# Reading a Binding Site: A Minibinder Against a DsbE Family Protein

A tyrosine on a strand of the target gives this site its character: aromatic and greasy, but able to hydrogen bond, with an arginine nearby. The target is a DsbE family thiol:disulfide interchange protein from Aeromonas, and the sequence below may be one domain of it.

Target sequence: LKGVPFVLNVWASWCPNCRAEHPLLAELAGTVPLYGLNYRDKGEAARAWLELAGNPYRAVLADPDGRLALELGVYGTPETYLFDADGTLLTRHTGELTKEVWQRQFAPLLA

The starting binder is a 71-residue minibinder.

Starting design: SEAEEEEALVELAEVFILIFGNGSKEDRERLRQALKKSGVEVYINDPPSTEETSKKLAEKFLEIVEKLLNQ

In silico complex, binder last:
């Protein structure tokens, strides 16, 4: 791709903590490539949420049955993963992503 | 634009191949089976495209993944 680290965010429109972290994701989209895995959601609801709140993701793969998520070891939402340019997992966070978590756990790995 | 959509599809394919373990035949086959059995859609734009377009983007995405896995 660009030879840079990237973020995968696992989310669903029915997930309150996913909705709560959305403004932070919108900020982060300008600083790091951000991709979405839409977890066990209905397409109409997922698209409606992104239309309402804005789409911060460069691209989203919808996984309506959770089969892809299961193979990745994902059990729920939200989860946020940081990978290096080669696809090696650097860190992950389960639960709502906050500015404090990002600055403590993710940002140092991007420097 | 259509060029920007195509670029995003390639990016998405590369991302999932990388994170799914682009090293072993077993990991590649797990990705193929997961995607084959899933009714995946792809959302790229803001606002995202309609259901019909999102499913067509998913078909293109799957073709790209298969092409990349076979290189």
């Amino acid at each position: 791709l660009k030879g840079v680290p990237f973020v995968l965010n696992v989310w669903a429109s029915w997930c309150p903590n996913c909705r709560a972290e959305h403004p932070l994701l919108a900020e982060l989209a300008g600083t790091v490539p951000l991709y979405g895995l839409n977890y066990r959601d209905k397409g109409e609801a997922a698209r409606a949420w992104l239309e309402l709140a804005g789409n911060p993701y460069r691209a989203v793969l919808a996984d309506p049955d959770g089969r892809l998520a299961l193979e990745l070891g994902v059990y729920g939402t939200p989860e946020t993963y940081l990978f290096d340019a080669d696809g090696t997992l650097l860190t992950r966070h389960t639960g709502e992503l906050t500015k404090e978590v990002w600055q403590r756990q993710f940002a140092p790995l991007l420097a | 634009s259509e060029a920007e959509e195509e670029e995003a599809l390639v990016e998405l394919a590369e991302v999932f191949i990388l994170i799914f373990g682009n090293g072993s035949k077993e990991d590649r086959e797990r990705l193929r089976q997961a995607l084959k059995k899933s009714g995946v859609e792809v959302y790229i734009n803001d606002p995202p495209s309609t259901e019909e377009t999102s499913k067509k983007l998913a078909e293109k995405f799957l073709e790209i993944v298969e092409k990349l896995l076979n290189q």

The tyrosine is target Tyr35. Around it lie target Phe6, Leu8, Leu37, Ala59 and Leu61, all on strands. Helices add target Leu68 and two charged residues, Arg47 and Glu71. Binder helix 1 covered much of the greasy ground, while its strand 1 paired with the target's backbone.

Every structure here, and every verdict on binding, was computed rather than measured. Each variant was made from the current lead, the best design so far, and compared with it.

## 1. p.Arg30Lys

Here is the call for p.Arg30Lys: binding was predicted to be flat. Binder Arg30, on helix 2, had formed a salt bridge with target Glu71 and a hydrogen bond to its backbone. Lys30 kept the positive charge but held no steady contact. The pairing was probably worth little at this spot. The starting design remained the current lead.

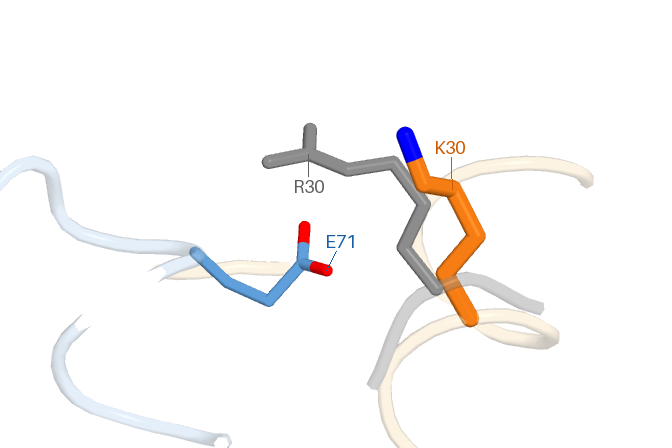
Close-up of p.Arg30Lys beside target Glu71, with the old side chain in gray, the new one in orange and the target residue in blue. Here and below, any dashes link polar atoms that lie close in one sampled model; some don't hold up in repeat predictions, and the text doesn't count them.

## 2. p.Glu51Lys

Carrying p.Glu51Lys, the binder formed a predicted interaction that matched that of the current lead. Position 51, on binder helix 3, rested against target Arg47 both before and after the swap. Reversing the charge beside an arginine might be expected to hurt, yet the modelled contact survived. The salt bridge from binder Arg30 to target Glu71 disappeared, again without a predicted cost. The lead was unchanged.

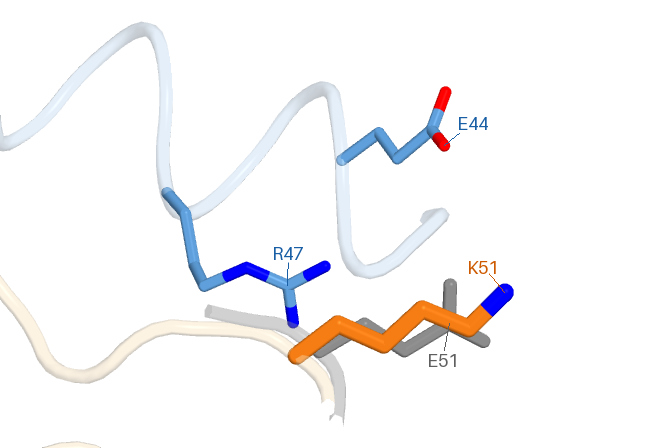
Close-up of p.Glu51Lys with target Glu44 and Arg47.

## 3. p.Leu12His

Let's talk about p.Leu12His: it was predicted to hurt binding to the target, and by a large margin. Binder Leu12, on helix 1, had sat against target Ala59 and Leu61. His12 lost Leu61 and turned to target Tyr35, with a hydrogen bond, and to Arg58. Binder Glu11 lost its own contacts with Tyr35. The likely reason is that a polar ring replaced a greasy side chain in a greasy pocket. The swap was not kept.

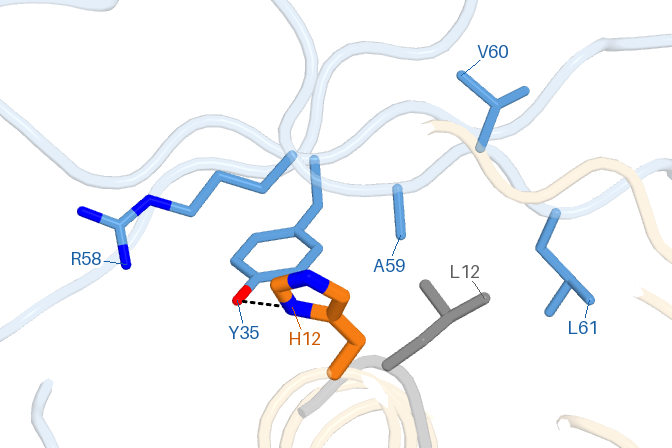
Close-up of p.Leu12His with target Tyr35, Arg58, Ala59, Val60 and Leu61.

## 4. p.Glu41Trp

Mutant: p.Glu41Trp; predicted classification: affinity-reducing. Binder Glu41, on strand 1, had made a salt bridge with target Arg47 and a backbone-to-backbone hydrogen bond with target Ala62. Trp41 kept the backbone bond and touched target Gly43 and Ala62, but the salt bridge was gone. Losing the negative charge opposite Arg47 probably outweighed the added bulk. The lead stood.

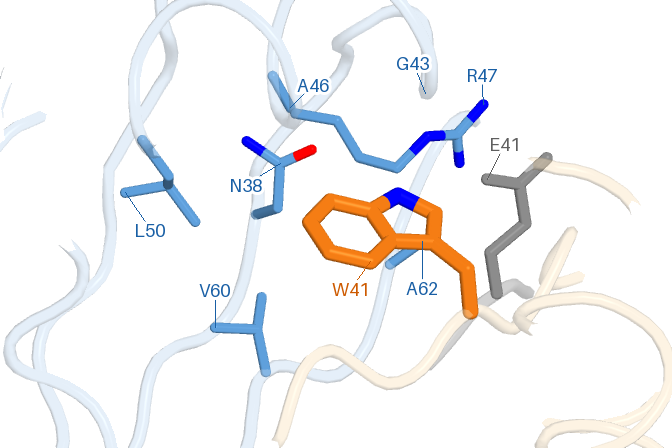
Close-up of p.Glu41Trp with target Asn38, Gly43, Ala46, Arg47, Leu50, Val60 and Ala62.

## 5. p.Glu11Met

The swap p.Glu11Met, within the binding region of the binder, was predicted to have a neutral influence on binding to the target. Binder Glu11, on helix 1, had contacted target Leu1 and Tyr35, with a hydrogen bond to Tyr35 and a salt bridge to target Arg58. Met11 kept only the packing against Tyr35. Its greasy side chain may suit that aromatic ring well enough to offset the lost polar contacts. The lead did not change.

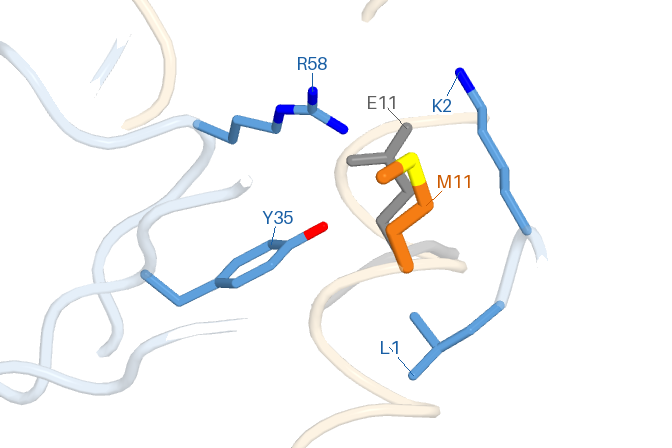
Close-up of p.Glu11Met with target Leu1, Lys2, Tyr35 and Arg58.

## 6. p.Leu18Lys

The swap p.Leu18Lys appeared, by prediction, to improve binding to the target, and it was carried forward in the new current lead. Binder Leu18, on helix 1, had rested against target Phe6 and Asp86. Lys18 gave up Phe6, stayed beside Asp86 and gained a hydrogen bond to the backbone of target Ala85. A positive charge near the negative Asp86 probably suits this loop better than a greasy side chain. Elsewhere, binder Ser38 gained a hydrogen bond to the backbone of target Leu68, while the Arg30 to Glu71 salt bridge was lost.

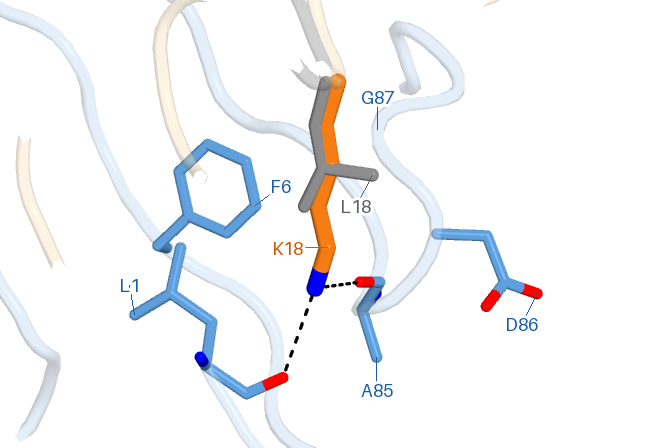
Close-up of p.Leu18Lys with target Leu1, Phe6, Ala85, Asp86 and Gly87.

## 7. p.Ser54Ala

Here is the call for p.Ser54Ala, made on the lead with Lys18: binding was predicted to be flat. Position 54, on binder helix 3, only grazed target Arg47, as serine and as alanine alike. With so little contact to begin with, removing a small hydroxyl probably had little to disturb. Binder Glu51 lost its contact with Arg47, and binder Ile44 gained one with target Ala59. The lead stayed in place.

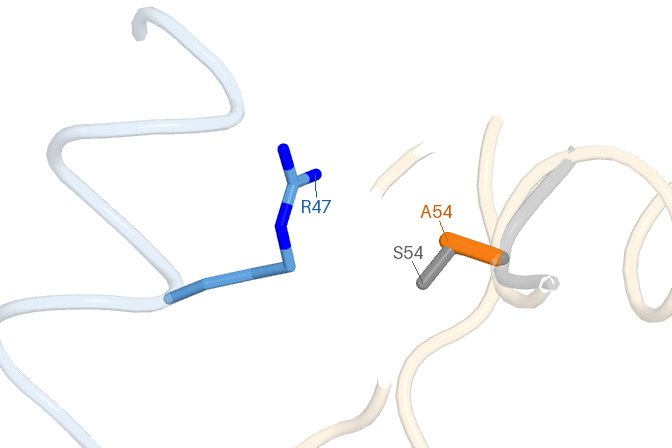
Close-up of p.Ser54Ala with target Arg47.

## 8. p.Ile44Leu

Carrying p.Ile44Leu, the binder formed a predicted interaction that matched that of the current lead. Binder Ile44, in a loop, had lightly touched target Asn55, Arg58 and Ala59. Leu44 rested on Ala59, and its backbone bonded to Asn55, but the neighboring Asn45 lost its own backbone bond to that same residue. The two side chains are alike in size and greasiness, which probably explains the small effect. Ile44 was retained.

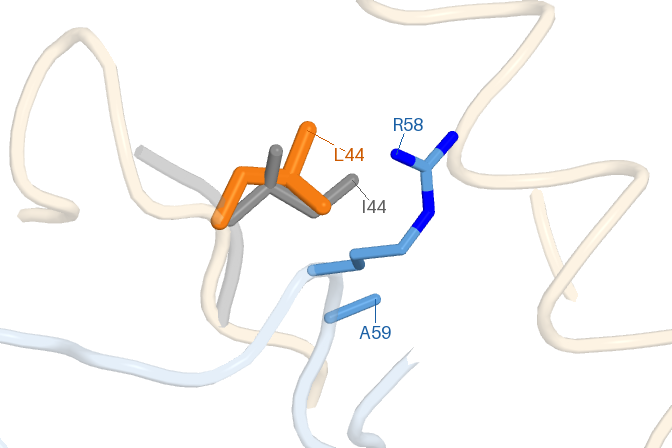
Close-up of p.Ile44Leu with target Arg58 and Ala59.

## 9. p.Gly39Ala

Let's talk about p.Gly39Ala: it was not predicted to change binding to the target. Binder Gly39, in a loop, had come only lightly against target Ala62 and Pro64. Ala39 made equally light contact with target Leu61 and Ala62. A single added methyl was probably too small to matter here. The lead kept its glycine.

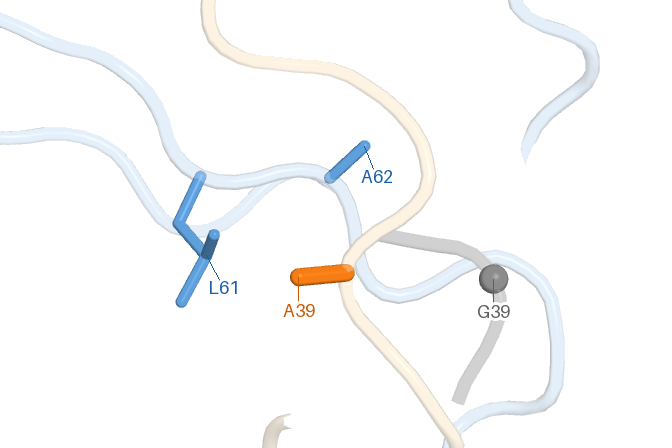
Close-up of p.Gly39Ala with target Leu61 and Ala62, the old binder laid onto the new pose.

## 10. p.Pro48Gly

Mutant: p.Pro48Gly; predicted classification: affinity-neutral. Binder Pro48, in a loop, had leaned on target Arg47, Leu50 and Glu51. Gly48, with no side chain, kept only a faint touch on Glu51. Meanwhile binder Phe16 and Phe20 gained contacts with target Leu68, and Ile19 gained one with target Leu72. Those gains may have balanced the loss, though the contacts cannot prove it. Pro48 stayed in the lead.

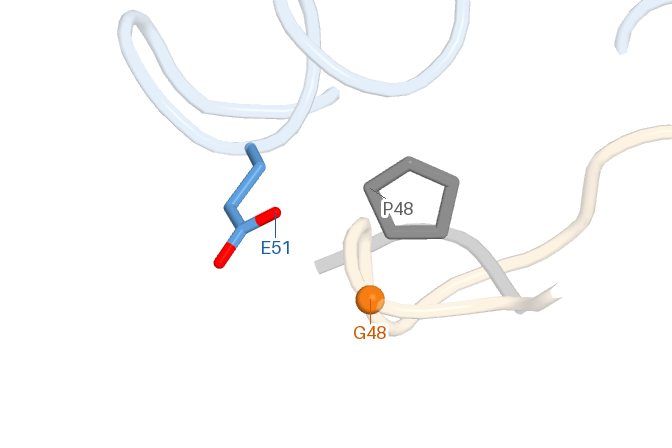
Close-up of p.Pro48Gly with target Glu51, the old binder laid onto the new pose.

## 11. p.Tyr43Val

The swap p.Tyr43Val, within the binding region of the binder, was predicted to disfavor binding to the target. Binder Tyr43, on strand 1, had spread over target Ala46, Arg47, Val60 and Ala62, with a backbone-to-backbone hydrogen bond to Val60. Val43 kept the backbone bond but lost all of the side-chain packing. Valine is probably too small to fill the space the aromatic ring had covered. The lead kept its tyrosine.

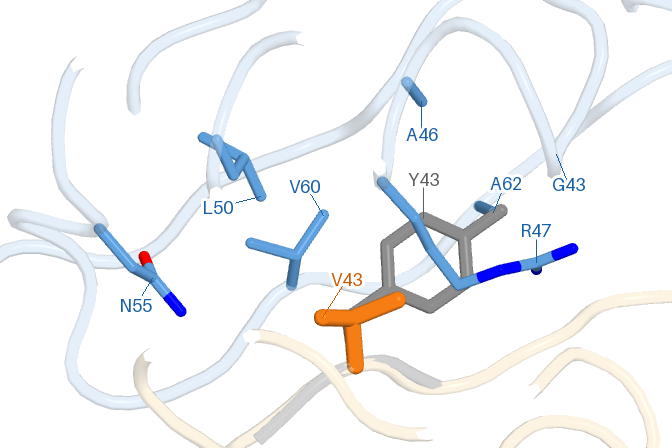
Close-up of p.Tyr43Val with target Gly43, Ala46, Arg47, Leu50, Asn55, Val60 and Ala62.

## 12. p.Leu12Arg

The swap p.Leu12Arg appeared to impair binding to the target, with a large predicted loss. This returned to the helix 1 position where histidine had been tried. Arg12 left target Leu61, kept Ala59 and formed a hydrogen bond to the backbone of target Arg58, which also placed two positive charges close together. As with histidine, a new hydrogen bond did not make up for a polar side chain in greasy surroundings. Leu12 was retained.

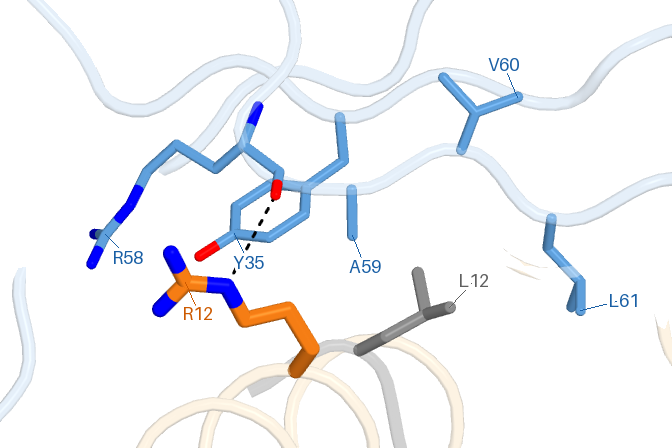
Close-up of p.Leu12Arg with target Tyr35, Arg58, Ala59, Val60 and Leu61.

## 13. p.Phe61Arg

Here is the call for p.Phe61Arg: binding was predicted to be down, and by a large margin. Binder Phe61, on helix 3, had rested against the target's own residue 61, a leucine. With Arg61 the model no longer settled on a trustworthy placement of the binder, so no new contacts can be read. A charged side chain is probably a poor substitute for an aromatic one beside a leucine. The lead was unchanged.

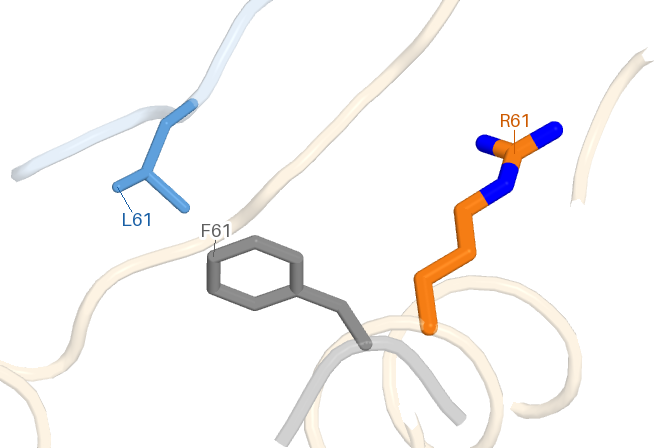
Close-up of p.Phe61Arg with target Leu61, the variant laid onto the earlier design's pose.

## 14. p.Ala8Gln

Carrying p.Ala8Gln, the binder formed a predicted interaction that matched that of the current lead. Binder Ala8, on helix 1, had lightly touched target Arg58 and Ala59. Gln8 was long and polar enough to form a hydrogen bond to the backbone of Arg58. That extra bond was probably worth little on its own. Ala8 stayed.

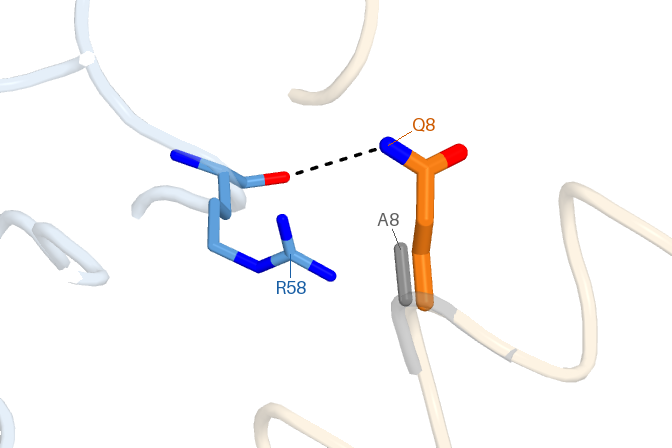
Close-up of p.Ala8Gln with target Arg58.

## 15. p.Asn45Pro

Let's talk about p.Asn45Pro: it was predicted to help binding to the target, and it joined p.Leu18Lys in the new current lead. Binder Asn45, in a loop, had bonded through its backbone to target Asn55. Pro45 gave up that bond and packed against Asn55 instead. The salt bridge from binder Arg30 to target Glu71 also returned, but earlier variants had lost it without a predicted penalty. The contacts therefore explain this gain only in part.

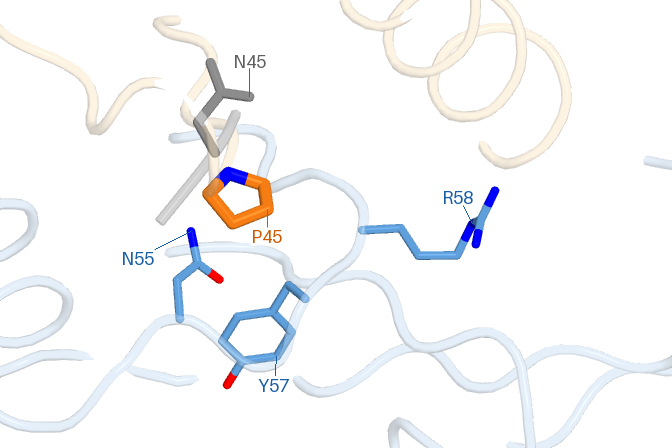
Close-up of p.Asn45Pro with target Asn55, Tyr57 and Arg58.

## 16. p.Ser49Leu

Mutant: p.Ser49Leu; predicted classification: affinity-reducing, by a large margin. Position 49, in a binder loop, made only a glancing contact with target Arg47 before and after. The losses lay elsewhere: binder Phe16 left target Leu72, Ala34 left Leu68, and Arg30 lost its hydrogen bond to the backbone of Glu71. Leucine is larger and greasier than serine, but the contacts do not show why the drop was so large. Ser49 was kept.

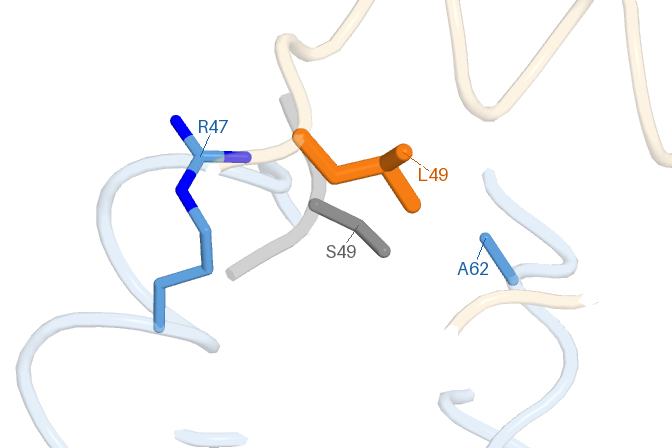
Close-up of p.Ser49Leu with target Arg47 and Ala62, the old binder laid onto the new pose.

## 17. p.Ile44Leu, with Pro45 in place

The swap p.Ile44Leu, within the binding region of the binder, was predicted to have a neutral influence on binding to the target. It had been tried before Pro45 was present. This time Leu44 again rested on target Ala59, without the backbone bond to target Asn55 seen earlier. The close likeness of the two side chains remains the likely reason. Ile44 was kept.

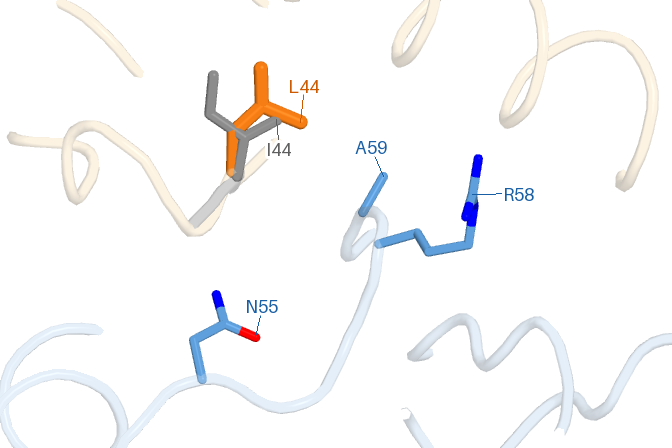
Close-up of p.Ile44Leu with target Asn55, Arg58 and Ala59.

## The final design

The best design overall was the start carrying p.Leu18Lys + p.Asn45Pro, predicted to bind better than the start itself.

Final design: SEAEEEEALVELAEVFIKIFGNGSKEDRERLRQALKKSGVEVYIPDPPSTEETSKKLAEKFLEIVEKLLNQ

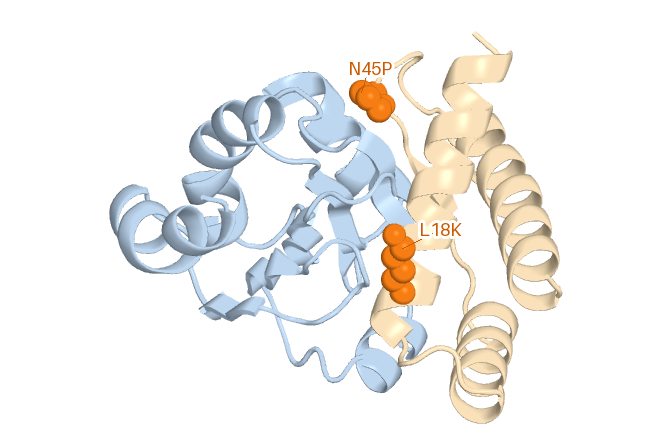
The whole final complex, with the target in pale blue, the binder in pale orange and the side chains that differ from the start as orange spheres.

## What this target wants from a binder

The predictions favor a greasy center. Binder Leu12 faces target Ala59 and Leu61, and both polar replacements cost a great deal, even though each found a new hydrogen bond. Binder Phe61, against target Leu61, likewise did not tolerate arginine. Binder Phe16, Ile19 and Phe20 extend this surface toward target Leu68 and Leu72, but they were never varied, so their importance is only inferred.

On binder strand 1, the predictions favor a large aromatic at position 43 and a negative charge at position 41, opposite target Arg47. Backbone pairing alone did not rescue either variant there.

At the edge, they favor a lysine at position 18, near target Asp86, and a proline at position 45, beside target Asn55, though the reason for the second is less clear.

Positions 8, 11, 30, 39, 44, 48, 51 and 54 tolerated the swaps tried, which leaves them as places to adjust other properties. Things to avoid are polar or charged side chains in the greasy center, a small residue at 43, and leucine at 49. The broader lesson is that a gained or lost hydrogen bond was a poor guide by itself; what mattered more was whether the side chain suited its surroundings.